# Exploring a minibinder interface on a DsrE family protein

Our target is a DsrE family protein from Pseudomonadota: MGTAKTLVVLGRHDHTEAMRVAAGLTIFGHAVRLILMGGPVADTPENAVQAESLELADVEPETTVPDQGLPYLDTAALAAALATAEAVISL

We start from this 66-residue minibinder: GPSAEAVLERIAHSREEWRPIIEEPAENMDRWRRKVKEGGDPAKVKIFYRFMDGWDDTVRKYDRLS

Folding the sequences together gives this model.
Amino acid sequence: MGTAKTLVVLGRHDHTEAMRVAAGLTIFGHAVRLILMGGPVADTPENAVQAESLELADVEPETTVPDQGLPYLDTAALAAALATAEAVISL
Amino acid sequence: GPSAEAVLERIAHSREEWRPIIEEPAENMDRWRRKVKEGGDPAKVKIFYRFMDGWDDTVRKYDRLS
């Protein structure tokens, strides 16, 4: 059994996978931030399922895309968030 | 700018950081499955099985990119 860590999951290329992994990693005791990049999350059934998982895991996604109704991170804030992470998992 | 450079550098340095984090559950799958079930929390069971549904593909994807 590994040691709990502070993690950032970074959704660069696959938002669905990033959401699934971020929610799942909380099960193993990690403190997880999910930061979504590149564009808005597509309105798909699969993304709705993973959004439910994030809610159940008490993970509020953050975004680098303005005006999405989610907590917004500019580049400096993103750099700071990444610097605090014991591991960064880029998807 | 220096913030953009810091972001890119941290991402580049994170290339192998996923491995111990993502692979540990796979290596201990039966123990975690048992622990989640015995915990009795339906939300955690739901999250765990959704996570497991794609686990092999996630690890395979990372191995190919590494």
């Amino acid at each position: 059994m590994g040691t709990a860590k502070t993690l950032v999951v970074l959704g660069r290329h696959d938002h669905t996978e990033a959401m699934r992994v971020a929610a799942g990693l909380t099960i193993f005791g990690h403190a997880v931030r999910l930061i979504l990049m590149g564009g808005p999350v597509a309105d798909t059934p699969e993304n709705a399922v993973q959004a439910e998982s994030l809610e159940l895991a008490d993970v509020e996604p953050e975004t680098t895309v303005p005006d999405q109704g989610l907590p917004y991170l500019d580049t400096a804030a993103l750099a700071a968030a990444l610097a605090t992470a014991e591991a960064v998992i880029s998807l | 700018g220096p913030s953009a450079e810091a972001v890119l550098e941290r991402i580049a340095h994170s290339r192998e950081e996923w491995r111990p984090i993502i692979e540990e559950p796979a290596e201990n799958m039966d123990r975690w499955r048992r622990k989640v079930k015995e915990g009795g929390d339906p939300a955690k069971v739901k999250i765990f099985y959704r996570f497991m549904d794609g686990w092999d593909d996630t690890v395979r994807k990372y191995d190919r990119l590494s």

Let's walk around the site. The binder's first helix runs from target Thr75 and Leu82, along the strand containing Val88, to Phe28. Its second helix lies against the target helices bearing Arg20, Ile27, Glu52 and Leu56.

All structures and binding effects here are predicted by a model, and experiments might tell a different story. We compare each variant with the reference, the best design so far, which is initially the starting sequence.

## p.Arg50Glu

We begin on the second helix with p.Arg50Glu, which is predicted to be deleterious. Binder Arg50 forms a salt bridge with target Glu52 and hydrogen bonds to Ser53 and the Val49 backbone. Glutamate exchanges these for a backbone hydrogen bond to target Arg20, and binder Lys46 also loses its bridge to Glu52. A negative charge probably sits poorly beside that acidic residue, so we keep arginine.

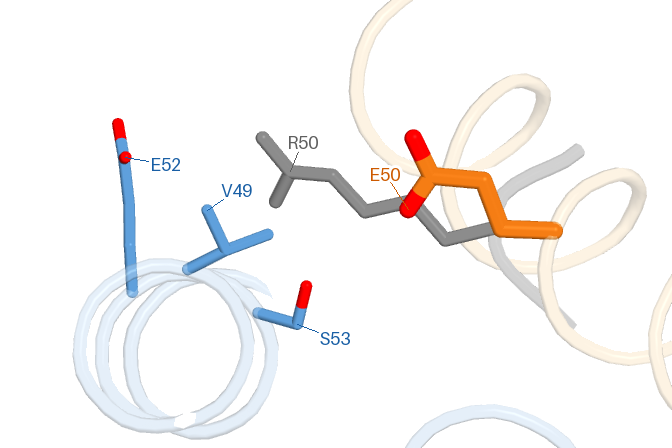
Here is p.Arg50Glu, with the old side chain in gray, the new one in orange, and target Val49, Glu52 and Ser53 in blue. These views use one predicted model apiece and draw its polar contacts as dashes; the text goes by what most predictions agree on, which may be fewer bonds.

## p.Phe48Ile

On the same helix, p.Phe48Ile is inferior by the score. Both side chains rest against target Ile27 and Phe28, and the only contact lost is between binder Arg31 and target Met1, so the contacts explain little. Perhaps the ring covers this hydrophobic patch more fully. Phenylalanine stays.

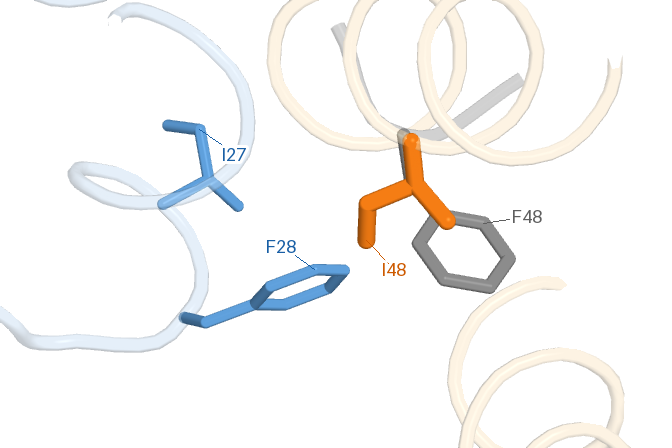
We see p.Phe48Ile beside target Ile27 and Phe28.

## p.Val7Ile, p.Arg31Pro, p.Arg50Lys and p.Gly54Glu

Combining p.Val7Ile and p.Arg31Pro on the first helix with p.Arg50Lys and p.Gly54Glu on the second is predicted to be strongly deleterious. The binder shifts, and its Ile7 retains target Ala79 and Leu82 but loses Leu78. The other replaced positions lose their steady contacts: 31 with target Met1, 50 with Val49, Glu52 and Ser53, and 54 with Arg20. Proline may distort the helix, and glutamate may crowd the space glycine occupied, but we cannot separate these effects.

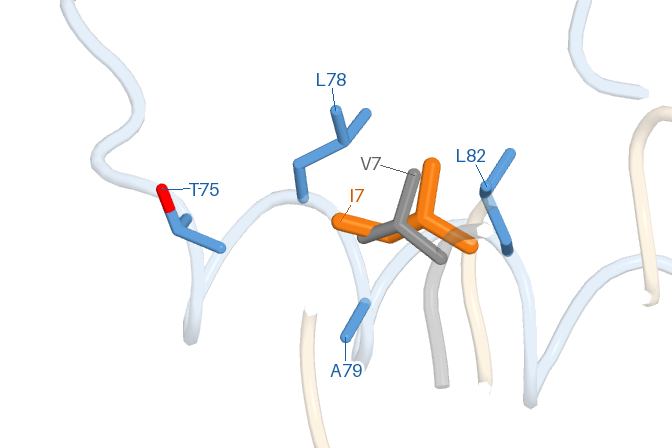
This view shows p.Val7Ile with target Thr75, Leu78, Ala79 and Leu82.

## p.Phe51Pro

Next, p.Phe51Pro, in the second helix, is far inferior by the score. In the reference, Phe51 lies against target Val21, Gly24 and Phe28, while its backbone hydrogen bonds to Arg20. The variant cannot be placed reliably on the target. Proline removes both the aromatic ring and a backbone amide hydrogen, so packing and helix geometry may both suffer.

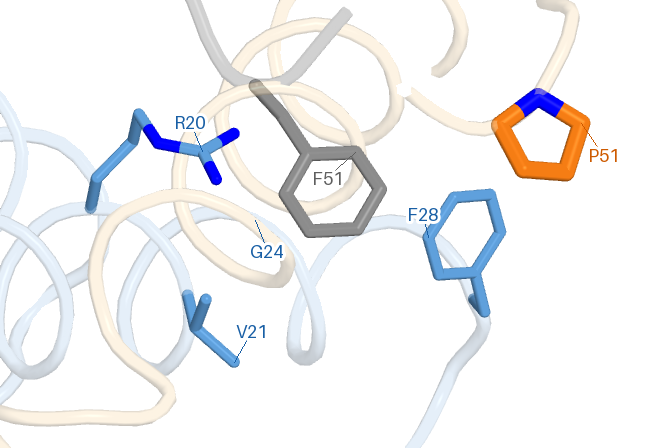
Here p.Phe51Pro is overlaid on the reference pose, near target Arg20, Val21, Gly24 and Phe28.

## p.Ile21Glu

Moving to the first helix, p.Ile21Glu is predicted to be deleterious. Binder Ile21 touches target Lys5, Leu7, Leu25 and Ile89. Glutamate gains a salt bridge with Lys5 but gives up Leu25. The bridge apparently fails to repay the cost of putting a charge among hydrophobic residues.

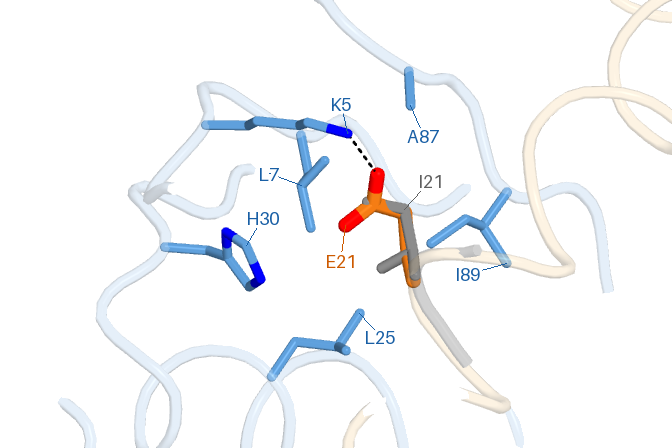
Target Lys5, Leu7, Leu25 and Ile89 surround p.Ile21Glu.

## p.Ile21Val

At the same position, p.Ile21Val is predicted to be neutral. Valine is one carbon smaller, yet it reaches the same target residues. Taken with the glutamate result, this suggests that hydrophobic character matters more here than exact size. The reference keeps isoleucine.

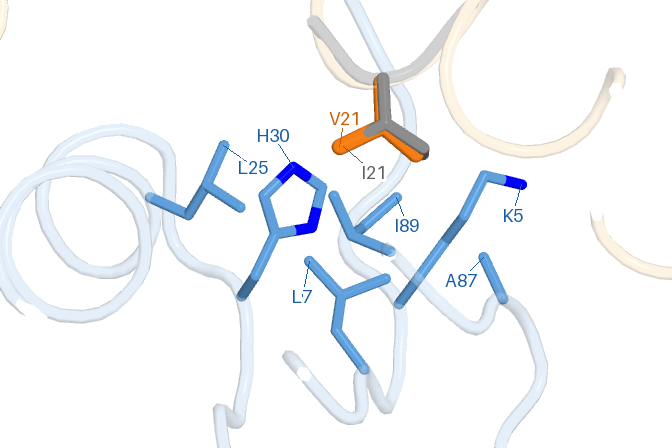
Now p.Ile21Val appears among target Lys5, Leu7, Leu25 and Ile89.

## p.Ser14Pro, p.Arg31Ala, p.Ile47Trp and p.Lys61Leu

A variant spanning both helices, with p.Ser14Pro, p.Arg31Ala, p.Ile47Trp and p.Lys61Leu, is far inferior by the score. It has no dependable pose, so we reason from the reference. There, binder Ser14 touches target Val88, Arg31 touches target Met1, and Lys61 pairs with target Asp14. Binder Ile47 nestles among target Ala23, Ile27, Ser53, Leu56 and Ala57. Tryptophan could overfill that pocket, proline could bend the first helix, and leucine cannot form the salt bridge. Any of these might contribute.

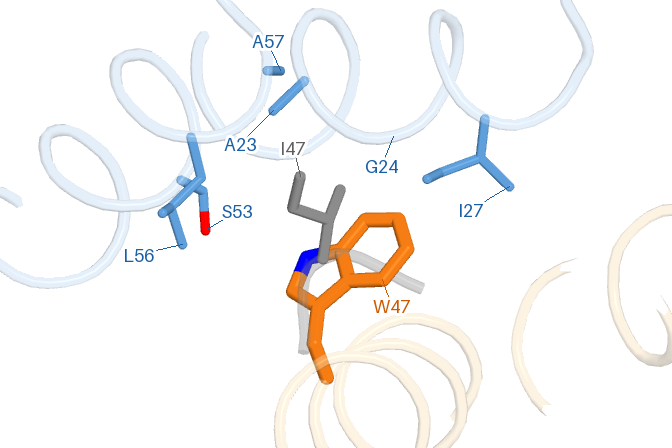
Superimposed on the reference pose, p.Ile47Trp is shown with target Ala23, Ile27, Ser53, Leu56 and Ala57.

## p.Arg10Val

Early in the first helix, p.Arg10Val is predicted to be deleterious. Arginine hydrogen bonds to the backbone of target Leu82 and Ala85, at the end of a helix, and leans on Leu82 and Val88. Valine retains only Val88, and binder Ser3 and Val7 lose contacts too. The long hydrogen bond donor seems to secure this end of the binder, and we keep it.

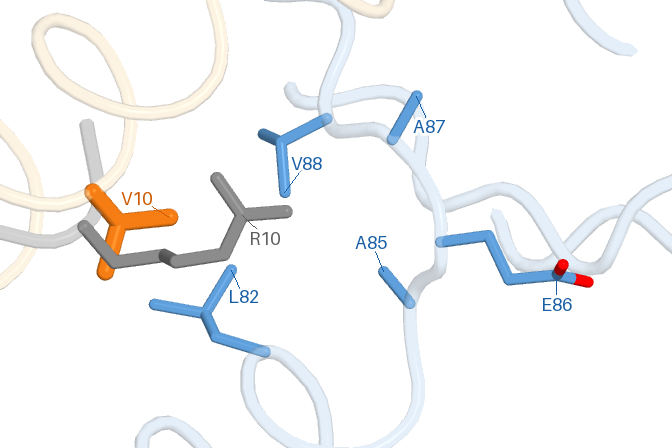
This is p.Arg10Val next to target Leu82, Ala85 and Val88.

## p.Arg31Leu

Farther along that helix, p.Arg31Leu is predicted to be neutral. Arginine touches target Met1, whereas leucine finds no lasting partner. That contact therefore looks dispensable, and its loss is unlikely to explain the earlier results. Our reference is still the starting design.

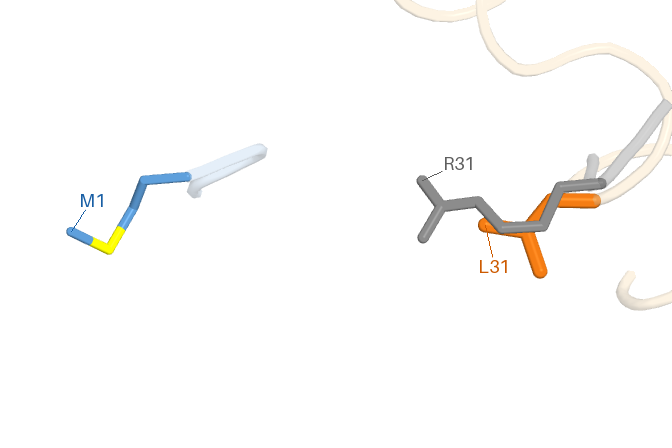
We see p.Arg31Leu with target Met1.

## p.Phe51Asp

Back on the second helix, p.Phe51Asp is predicted to be strongly deleterious. A short, charged side chain replaces the ring that covered target Val21, Gly24 and Phe28, and no trustworthy pose emerges. Aspartate and proline both remove that hydrophobic cover, a plausible common cause, although both are also poor helix formers.

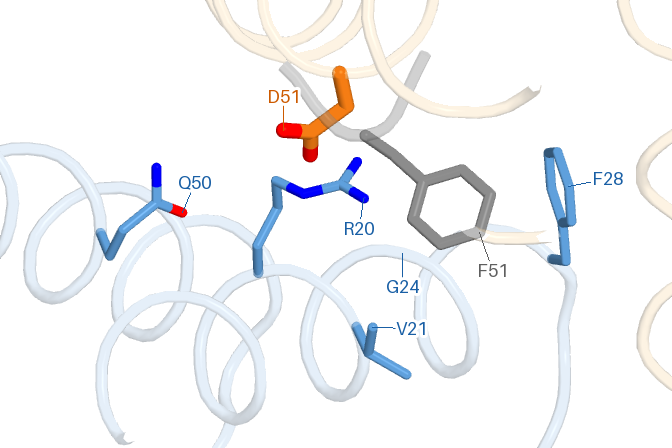
Here p.Phe51Asp is drawn with target Arg20, Val21, Gly24, Phe28 and Gln50.

## p.Ser3Trp

Near the binder's amino terminus, p.Ser3Trp is superior by the score. Tryptophan touches target Thr75 and Ala76, just as serine does, while binder Trp18 loses its contact with target Ile89. The larger side chain may bury more surface, but the contacts offer no clear explanation. This variant becomes the reference.

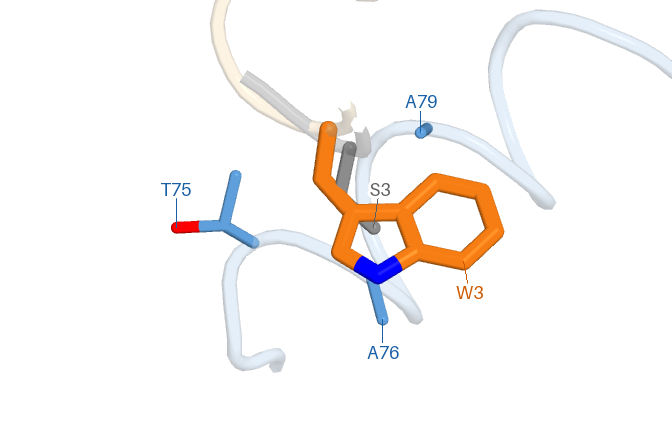
This view places p.Ser3Trp by target Thr75, Ala76 and Ala79.

## p.Pro25Val

With Trp3 in place, p.Pro25Val in the first helix is predicted to be neutral. Either residue meets target Phe28. Elsewhere, binder Ser14 gains hydrogen bonds to the backbone of target Val88 and Ser90, while binder Ile21 loses target Leu25 and Ile89. The gains and losses may cancel, and the reference is unchanged.

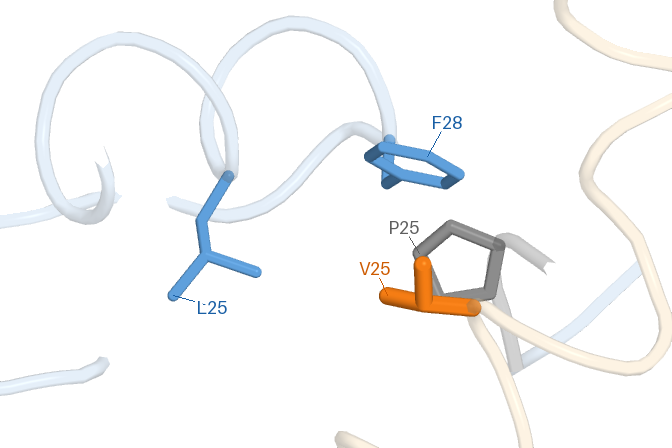
Target Leu25 and Phe28 accompany p.Pro25Val.

## p.Ile11Val

Also on the first helix, p.Ile11Val is far inferior by the score. Isoleucine reaches target Leu10 and Arg12, whereas valine touches Ser90 instead. Binder Val7 also loses target Leu78 and Ala79, and binder Glu17 stops packing against target Ala87. Notice that this same shortening is tolerated at binder position 21. Here the extra carbon appears to help seat the surrounding helix, so isoleucine stays.

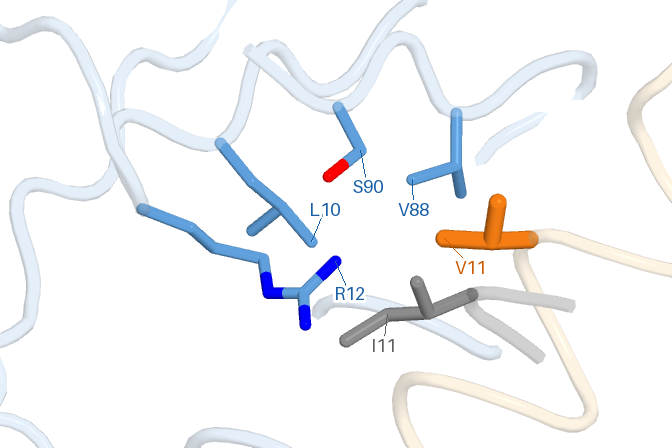
We see p.Ile11Val among target Leu10, Arg12, Val88 and Ser90.

## p.Ile22Trp, p.Arg31Trp, p.Lys35Tyr and p.Phe51Trp

Together, p.Ile22Trp, p.Arg31Trp, p.Lys35Tyr and p.Phe51Trp are predicted to be strongly deleterious. On the first helix, Ile22 and Lys35 only graze the target, and their replacements make no persistent contact. Binder Trp31 still touches target Met1. On the second helix, Trp51 keeps phenylalanine's partners, though binder Phe48 loses target Ile27. The added bulk may disturb nearby packing, but the contacts neither explain so large a drop nor single out a replacement.

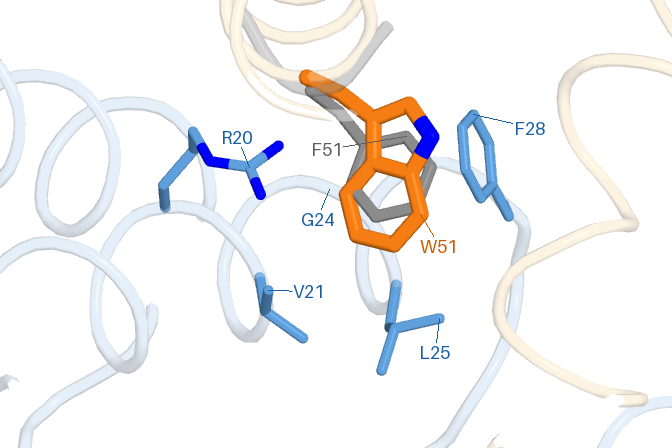
This is p.Phe51Trp with target Arg20, Val21, Gly24, Leu25 and Phe28.

## p.Trp3Glu, p.Pro25Val, p.Trp32Ile and p.Lys61Arg

Together, p.Trp3Glu, p.Pro25Val, p.Trp32Ile and p.Lys61Arg are predicted to be beneficial. On the first helix, Glu3 keeps target Thr75 and Ala76 and adds Ala79. Binder Val25 and Ile32 maintain contact with target Phe28, though position 32 lets go of Met1. On the second helix, Arg61 preserves the salt bridge to target Asp14.

Binder Ser14 again gains hydrogen bonds to the target strand, but it also does so with the neutral p.Pro25Val alone. Glutamate often suits the start of a helix, which may help, yet the credit belongs to the group. All four replacements enter the reference.

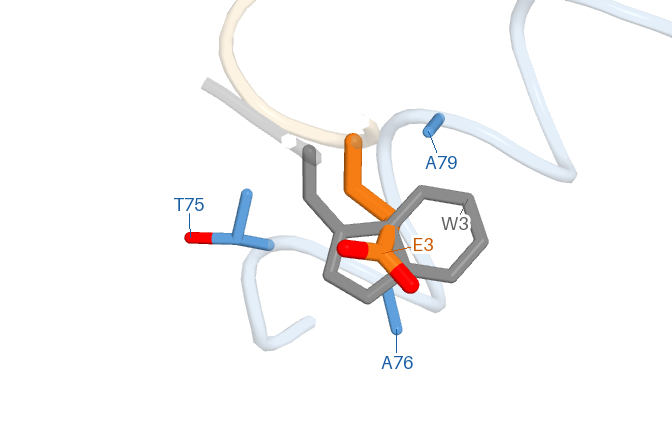
Here p.Trp3Glu sits beside target Thr75, Ala76 and Ala79.

## p.Val25Trp, p.Lys44Trp, p.Ile47Gln and p.Phe51Trp

Against that reference, the variant with p.Val25Trp, p.Lys44Trp, p.Ile47Gln and p.Phe51Trp is far inferior by the score. Binder Trp25 and Trp44 keep target Phe28 and Ile27, respectively. However, Gln47 retains only target Leu56 from isoleucine's pocket, and Trp51 loses target Val21 and Phe28 while staying against Arg20 and Gly24. Poorer hydrophobic packing along the second helix is a likely cause, though none of these replacements is tested alone.

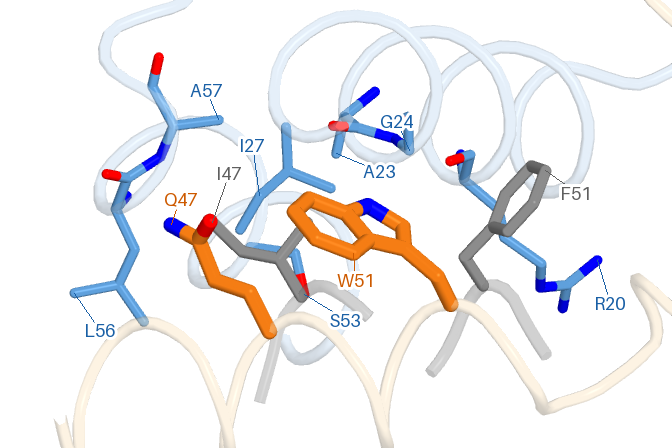
We see p.Ile47Gln and p.Phe51Trp with target Arg20, Ala23, Gly24, Ile27, Ser53, Leu56 and Ala57.

## The resulting design

The best design carries p.Ser3Glu, p.Pro25Val, p.Trp32Ile and p.Lys61Arg relative to the start. It is far superior to the start by the score, and its interface is predicted with confidence.

Its sequence is: GPEAEAVLERIAHSREEWRPIIEEVAENMDRIRRKVKEGGDPAKVKIFYRFMDGWDDTVRRYDRLS

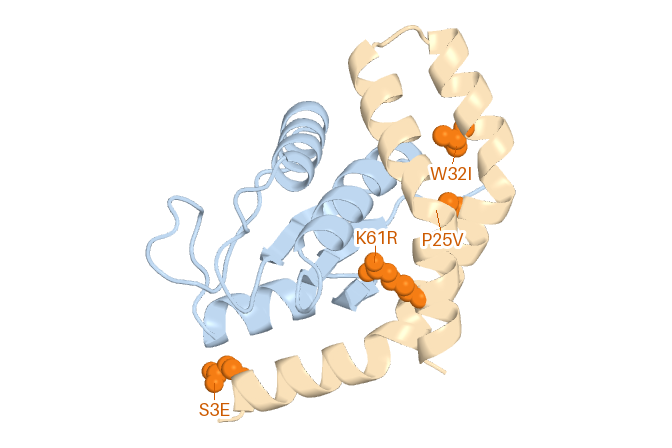
The whole complex shows the target in pale blue and the binder in pale orange, with side chains that differ from the start as orange spheres.

## What this target wants from a binder

On the binder's second helix, the predictions favor a closely fitted hydrophobic core: Phe51 over target Val21, Gly24 and Phe28, Phe48 against target Ile27 and Phe28, and probably Ile47 in the pocket by target Leu56. At the edges they favor positive charge, with Arg50 facing target Glu52 and, less certainly, lysine or arginine at position 61 facing target Asp14.

On the first helix, they favor Arg10 for its hydrogen bonds to the target backbone, Ile11 for its reach toward target Leu10 and Arg12, and a hydrophobic residue, isoleucine or valine, at position 21. Binder positions 3, 25 and 31 leave more room to explore.

The predictions argue against acidic residues at binder positions 21, 50 and 51, proline at 51, and shortening 10 or 11 to valine. Adding several bulky aromatics at once also fares poorly, so the modelled interface seems to reward a good fit more than sheer size.